Engineer: The target is 5-hydroxyisourate hydrolase from Alphaproteobacteria: MSGRLTTHVLDTSIGFPAEGIRIALYSMENSDKNFIKELTTNSDGRTDQNLLNSEEFFFGHFELNFHVGEYLKSNINNFPNLQGLLYDVIPIKFTIFSDRNYHIPLLLSPFGYSTYLGS

The starting design is a 66-residue minibinder: DDDEIRIRVRFFEDEGAEIYIINIRVGDFRYDITIVFSGDRVFIEVIKYNFKDGRYSVEFFEFELN

In silico complex, binder last:
Amino acid sequence: MSGRLTTHVLDTSIGFPAEGIRIALYSMENSDKNFIKELTTNSDGRTDQNLLNSEEFFFGHFELNFHVGEYLKSNINNFPNLQGLLYDVIPIKFTIFSDRNYHIPLLLSPFGYSTYLGS
Amino acid sequence: DDDEIRIRVRFFEDEGAEIYIINIRVGDFRYDITIVFSGDRVFIEVIKYNFKDGRYSVEFFEFELN
């Protein structure tokens, strides 16, 4: 197949890519969660490898786990009286059902997250 | 004294979406505004943070351009 899976993490509280986010990818088969790969975001908030290359690409149900807790803790001083952090791991479940490129981005702050699935 | 309004605007383009991130500091308040243009839709997130007591609010707006 020729499709690939990519991601991008932006920190909306500072207007910068979020570096150092561990992102774990799993496939979901009959309630079983099968680890595929874990990558860390670079200084551009992207991963240096694709989450799925064309050789790894297949149809199915997937989950991305964005490990944001340590990243948010390291930036907590930007919000000095904040009582605590809301997020530790952000799961995004999705389906690959056609041979095309999939891009699953994350817009992240201590107060909320969002994604836009413009495939 | 002088008004202390600090504004930072950042723009990102990602897979056809356009993202504006606007961070504003006014006195004891900080406003973080994220605007996402994707197709005909606009999503806006507004966070207001109070540095004195750590209280915040989040508002989300969505509308179509056409």

Where do they meet?

Analyst: The binder's five strands and their loops lie against target strands and loops, around target L10 to P17, F79 to L82 and H103 to Y116. All structures and binding effects here are computed estimates, untested by experiment.

Engineer: What does the first trial, R8Y, do?

Analyst: It is level with the start by the score, so it is not kept. On binder strand 1, arginine contacts target I14 and hydrogen-bonds to its backbone, while tyrosine only grazes it. That bond appears dispensable.

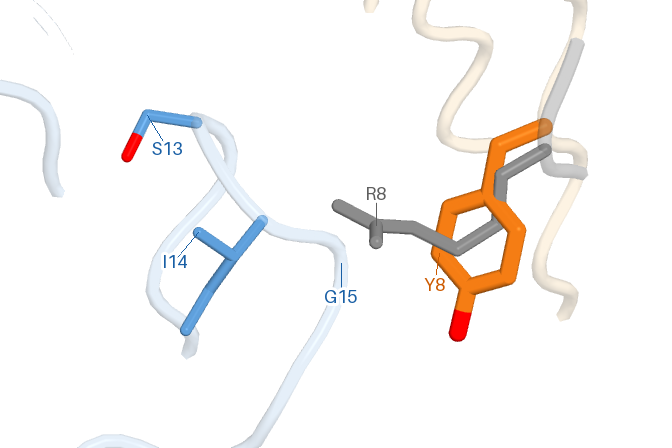
R8Y beside target S13, I14 and G15, with the old side chain gray, the new one orange and target residues blue. Throughout, dashed lines are the polar contacts of just the one model drawn; the discussion ignores those that don't recur across predictions.

Engineer: What about N23F, on strand 2?

Analyst: It is a better predicted binder and becomes the best design so far. Asparagine hydrogen-bonds to the backbone of target T12 and S13; phenylalanine lies across the whole target stretch from T12 to G15. Broad coverage by a ring probably outweighs those bonds and a few contacts lost nearby.

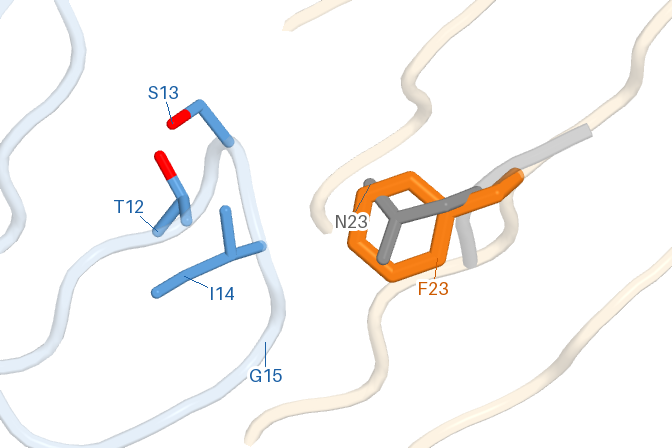
N23F with target T12 to G15.

Engineer: And I21V/R30K?

Analyst: The pair is far inferior by the score and is dropped. On strand 2, the shorter valine hardly reaches target L10 and T12, where isoleucine rests. On strand 3, lysine keeps arginine's bond to the target S13 backbone but loses target F79. Either loss of packing could be responsible.

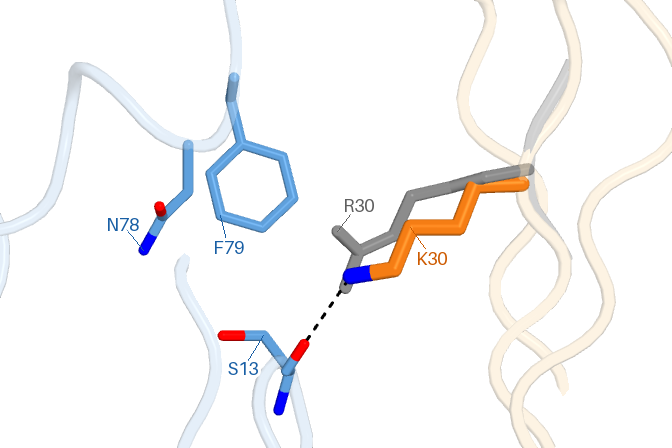
R30K with target S13, N78 and F79.

Engineer: How does F23N/S38D fare?

Analyst: It is a poorer predicted binder, so F23 stays. Asparagine recovers its backbone bonds but gives up the ring's coverage, consistent with the earlier single substitution. Aspartate on strand 3 only brushes target L117, though its charge may also matter.

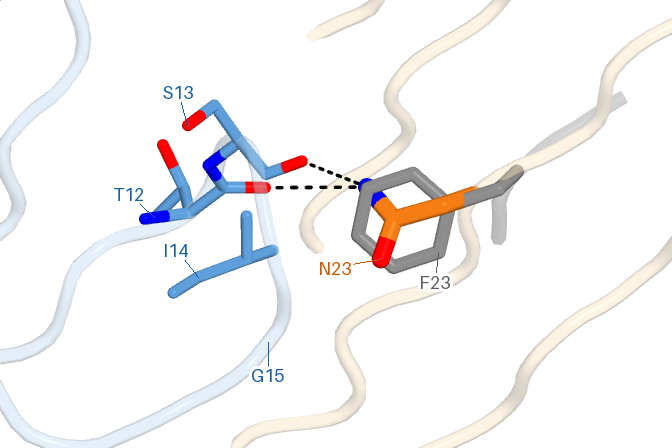
F23N with target T12 to G15.

Engineer: What happens with E45M/Y56P?

Analyst: This pair is superior by the score and is carried forward. On strand 4, glutamate makes little contact, whereas methionine settles against target G112 and Y113, plausibly because a flexible nonpolar chain is easier to bury. On strand 5, proline retains tyrosine's contact with target F111 but loses target L82. Their contributions cannot be separated.

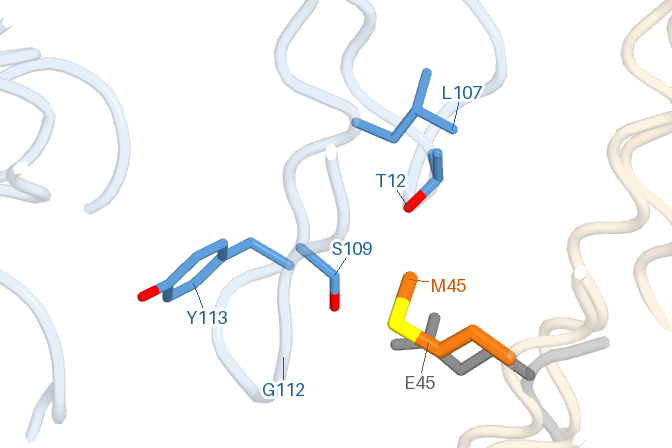
E45M with target T12, L107, S109, G112 and Y113.

Engineer: And F51E/F60Y?

Analyst: A better predicted binder results, and both are kept. Loop position 51 still touches target P80 and bonds through its backbone to target N81, so the ring there seems unnecessary. On strand 5, tyrosine's hydroxyl allows a bond to the target Y113 backbone, which phenylalanine cannot make. Binder R30 also gains a bond to the target N78 backbone. Any of these may contribute.

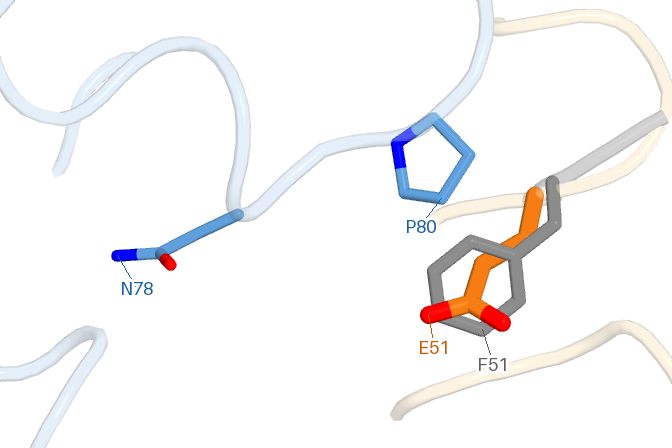
F51E with target N78 and P80.

Engineer: What does P56K/Y60L do?

Analyst: It is a much poorer predicted binder and is set aside. Lysine still touches target F111, but leucine loses the bond to target Y113 and makes no lasting contact. Binder M45 loses that target residue too, so weaker anchoring there is a plausible cause.

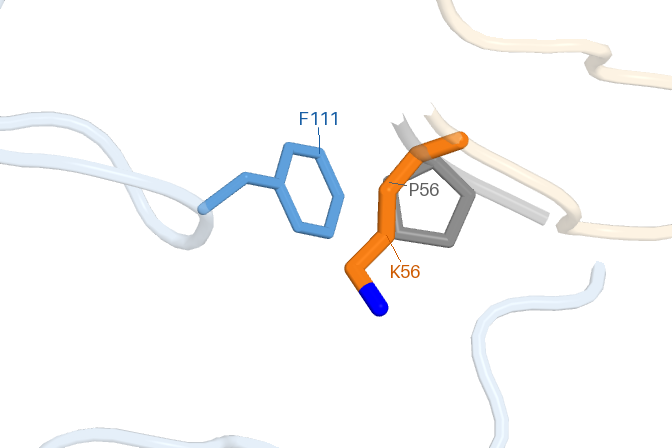
P56K with target F111.

Engineer: How about F43S/Y49W, both on strand 4?

Analyst: By the score it is inferior, and neither is kept. Position 43 has no stable contact either way. Tryptophan still lies against target F79 and F111, but loses tyrosine's bonds to the target P80 and L82 backbone. The missing hydroxyl may matter, as may removing a ring from the binder's own sheet.

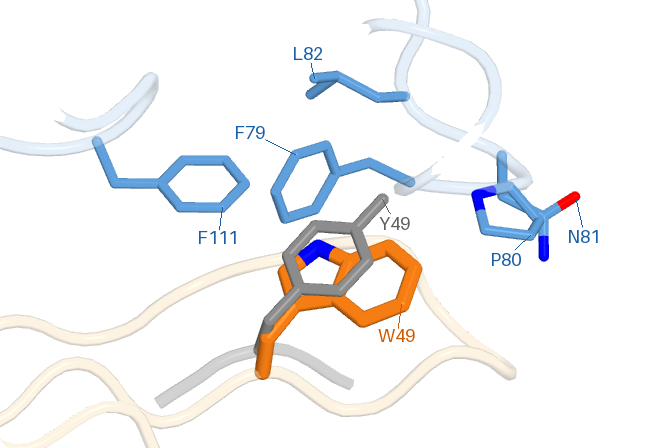
Y49W with target F79 to L82 and F111.

Engineer: And S38H?

Analyst: It roughly ties by the score, leaving the best design so far unchanged. Histidine reaches target Y116, which serine only skims, while binder R10 loses contact with target G15. The added contact brings no evident net gain.

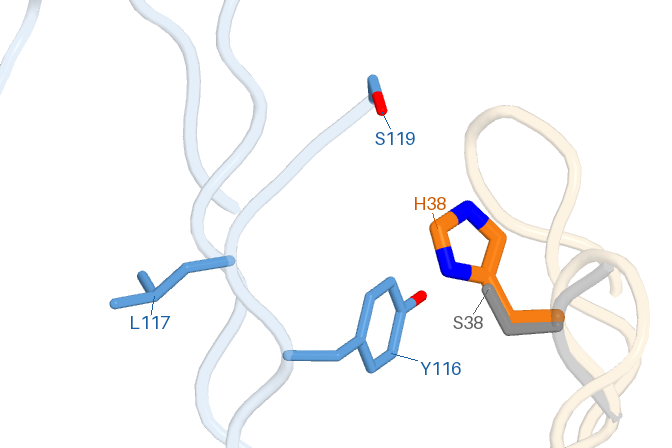
S38H with target Y116, L117 and S119.

Engineer: What about I21V/V36I?

Analyst: It is far inferior by the score and is discarded. On strand 3, isoleucine adds target L107 to its contact with target Y116. But valine at 21 loses target L10, as does binder I19. Both trials containing I21V fall sharply, suggesting that isoleucine's extra carbon matters, though neither isolates it.

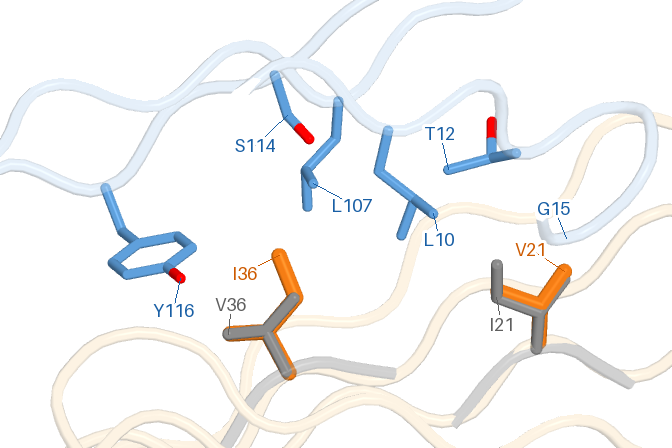
I21V/V36I with target L10, T12, G15, L107, S114 and Y116.

Engineer: How does R30Y/P56Y come out?

Analyst: As a much poorer predicted binder, so R30 and P56 remain. Tyrosine at 30 keeps the contacts with target S13 and F79 but loses the bond to the target N78 backbone. Tyrosine at 56 regains target L82, yet binder I21 loses target L10. Arginine's reach and multiple hydrogen-bond donors may be hard to replace, but the pairing leaves that open.

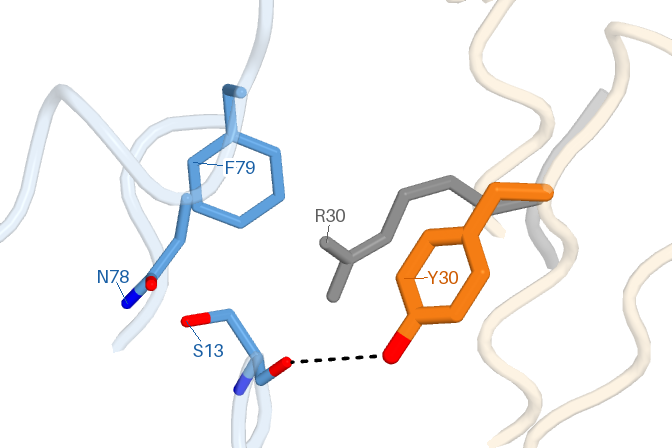
R30Y with target S13, N78 and F79.

Engineer: And E13L/V58L?

Analyst: That is far inferior by the score and is not adopted. Position 13, on strand 1, remains at the fringe of target R46, and position 58, on strand 5, at the fringe of target F111. Binder M45 loses target Y113, but the contacts hardly explain so large a drop.

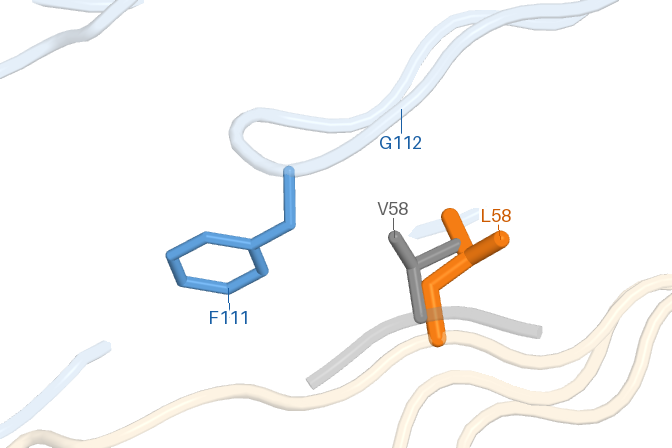
V58L with target F111 and G112.

Engineer: What does A17S/S38H/D53T do?

Analyst: It is a better predicted binder and becomes the best design so far. On strand 2, serine adds a hydrogen bond to alanine's contact with target Y116, while binder D14 loses its bond to that residue. Histidine meets target Y116 and G118 and bonds to the target L117 backbone. Loop position 53 remains marginal to target N81. S38H alone is neutral, so the gain probably needs at least one of its partners.

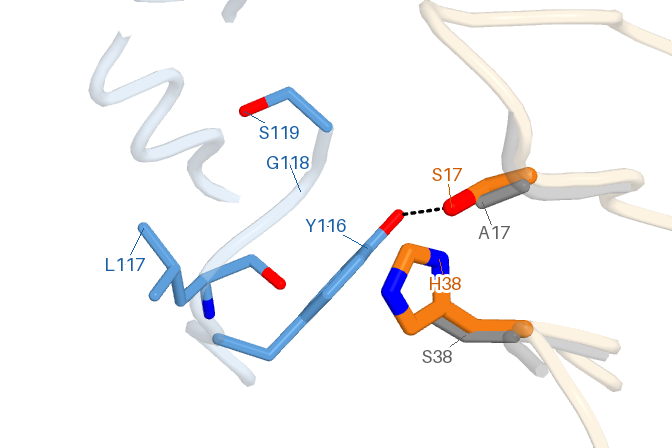
S38H and A17S with target Y116 to S119.

Engineer: How about E15Q, in a binder loop?

Analyst: The score is essentially unchanged, and E15 stays. Glutamine still contacts target H103 and gains a backbone-to-backbone bond with target S119, while binder H38 loses its bond to target L117. These may offset each other.

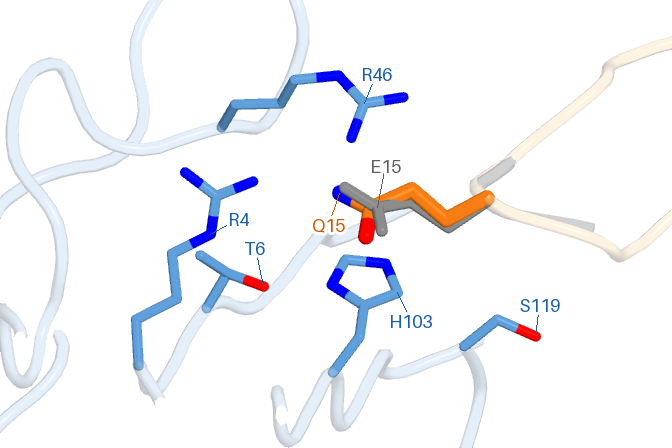
E15Q with target R4, T6, R46, H103 and S119.

Engineer: And F23T/Y49V?

Analyst: It is a much poorer predicted binder, so both rings stay. Threonine loses all of phenylalanine's steady contacts with target T12 to G15. Valine holds only target F111, giving up the packing and bonds along target F79 to L82. These small side chains probably cannot span either patch.

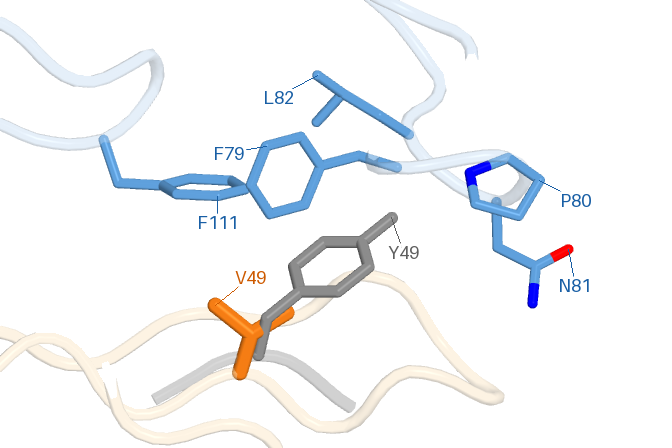
Y49V with target F79 to L82 and F111.

Engineer: What happens with R8K?

Analyst: It is about equal by the score and is not kept. Arginine by now only grazes target I14, and lysine makes no persistent contact, so there seems little to lose.

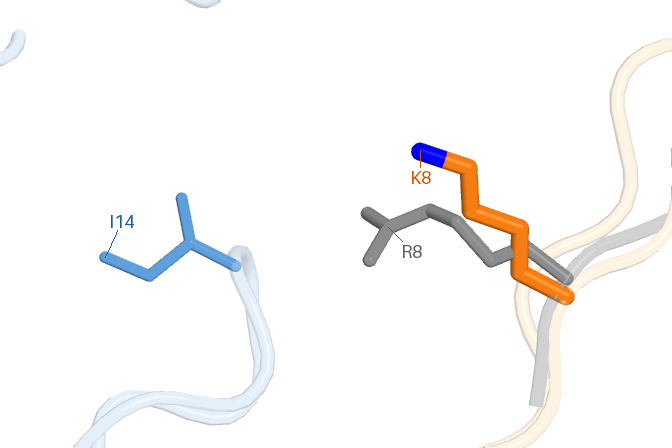
R8K with target I14.

Engineer: And F23M/Y49W?

Analyst: This pair is inferior by the score and is dropped. Methionine covers target I14 and G15 but misses target T12 and S13. Tryptophan keeps the packing against target F79, L82 and F111 without tyrosine's backbone bonds. Hydrophobic bulk alone seems insufficient, though the cost cannot be split between them.

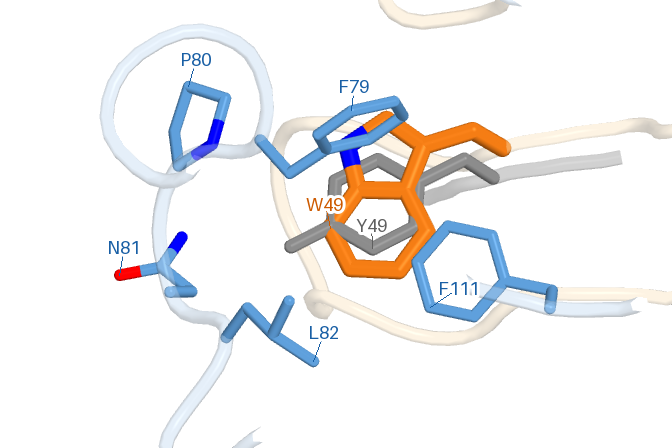
Y49W with target F79 to L82 and F111.

Engineer: What about D28N/E59R?

Analyst: It is a comparable predicted binder and is not carried forward. Neither position, in a loop and on strand 5 respectively, has a stable target contact before or after, which may be why the charge changes are tolerated.

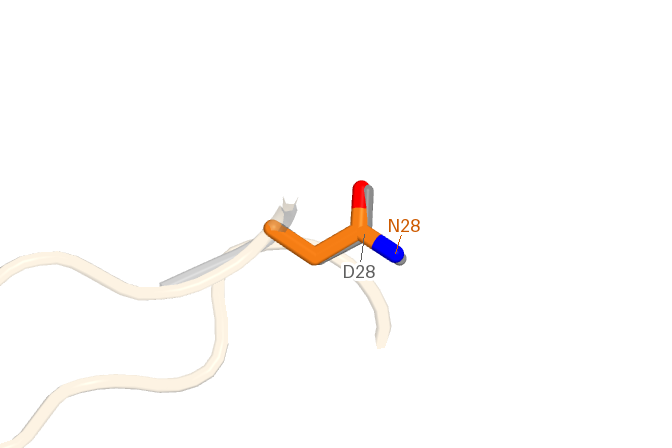
D28N, with no target residue close enough to be drawn.

Engineer: Which design is best overall?

Analyst: The one carrying A17S/N23F/S38H/E45M/F51E/D53T/Y56P/F60Y. It is a far better predicted binder than the start, with a confidently modelled interface.

Its sequence is: DDDEIRIRVRFFEDEGSEIYIIFIRVGDFRYDITIVFHGDRVFIMVIKYNEKTGRPSVEYFEFELN

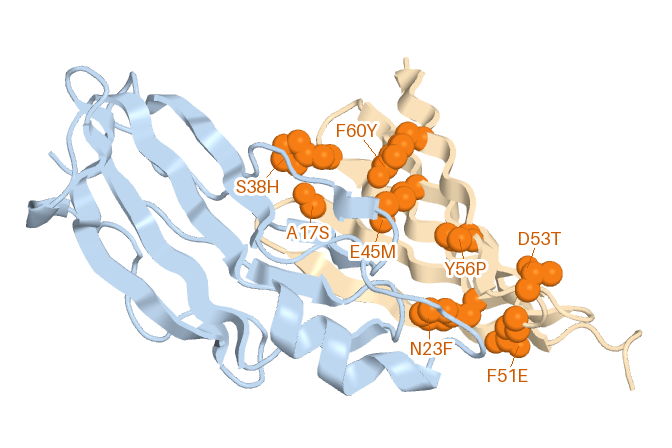
The final complex, with the target pale blue, the binder pale orange and side chains that differ from the start as orange spheres.

Engineer: What does this target want from a binder?

Analyst: The predictions favor broad packing combined with hydrogen bonds to the target's backbone. The clearest case is phenylalanine at binder position 23, covering target T12 to G15. With evidence only from combined substitutions, they also favor binder I21 against target L10 and T12, the long polar R30 reaching target S13 and N78, and Y49, offering both ring and hydroxyl to target F79 to L82.

On the same footing, nonpolar M45 and hydroxyl-bearing Y60 on the binder suit target Y113, while polar S17 and H38 suit target Y116 and its neighbors. Binder D14 forms a salt bridge with target R46, though no trial varies it.

The predictions argue against shrinking binder positions 21, 23, 49 or 60, replacing R30, or exchanging Y49 for tryptophan. Positions 8, 15, 28 and 59 tolerate the substitutions tried, but a marginal contact does not guarantee tolerance, as E13L/V58L shows.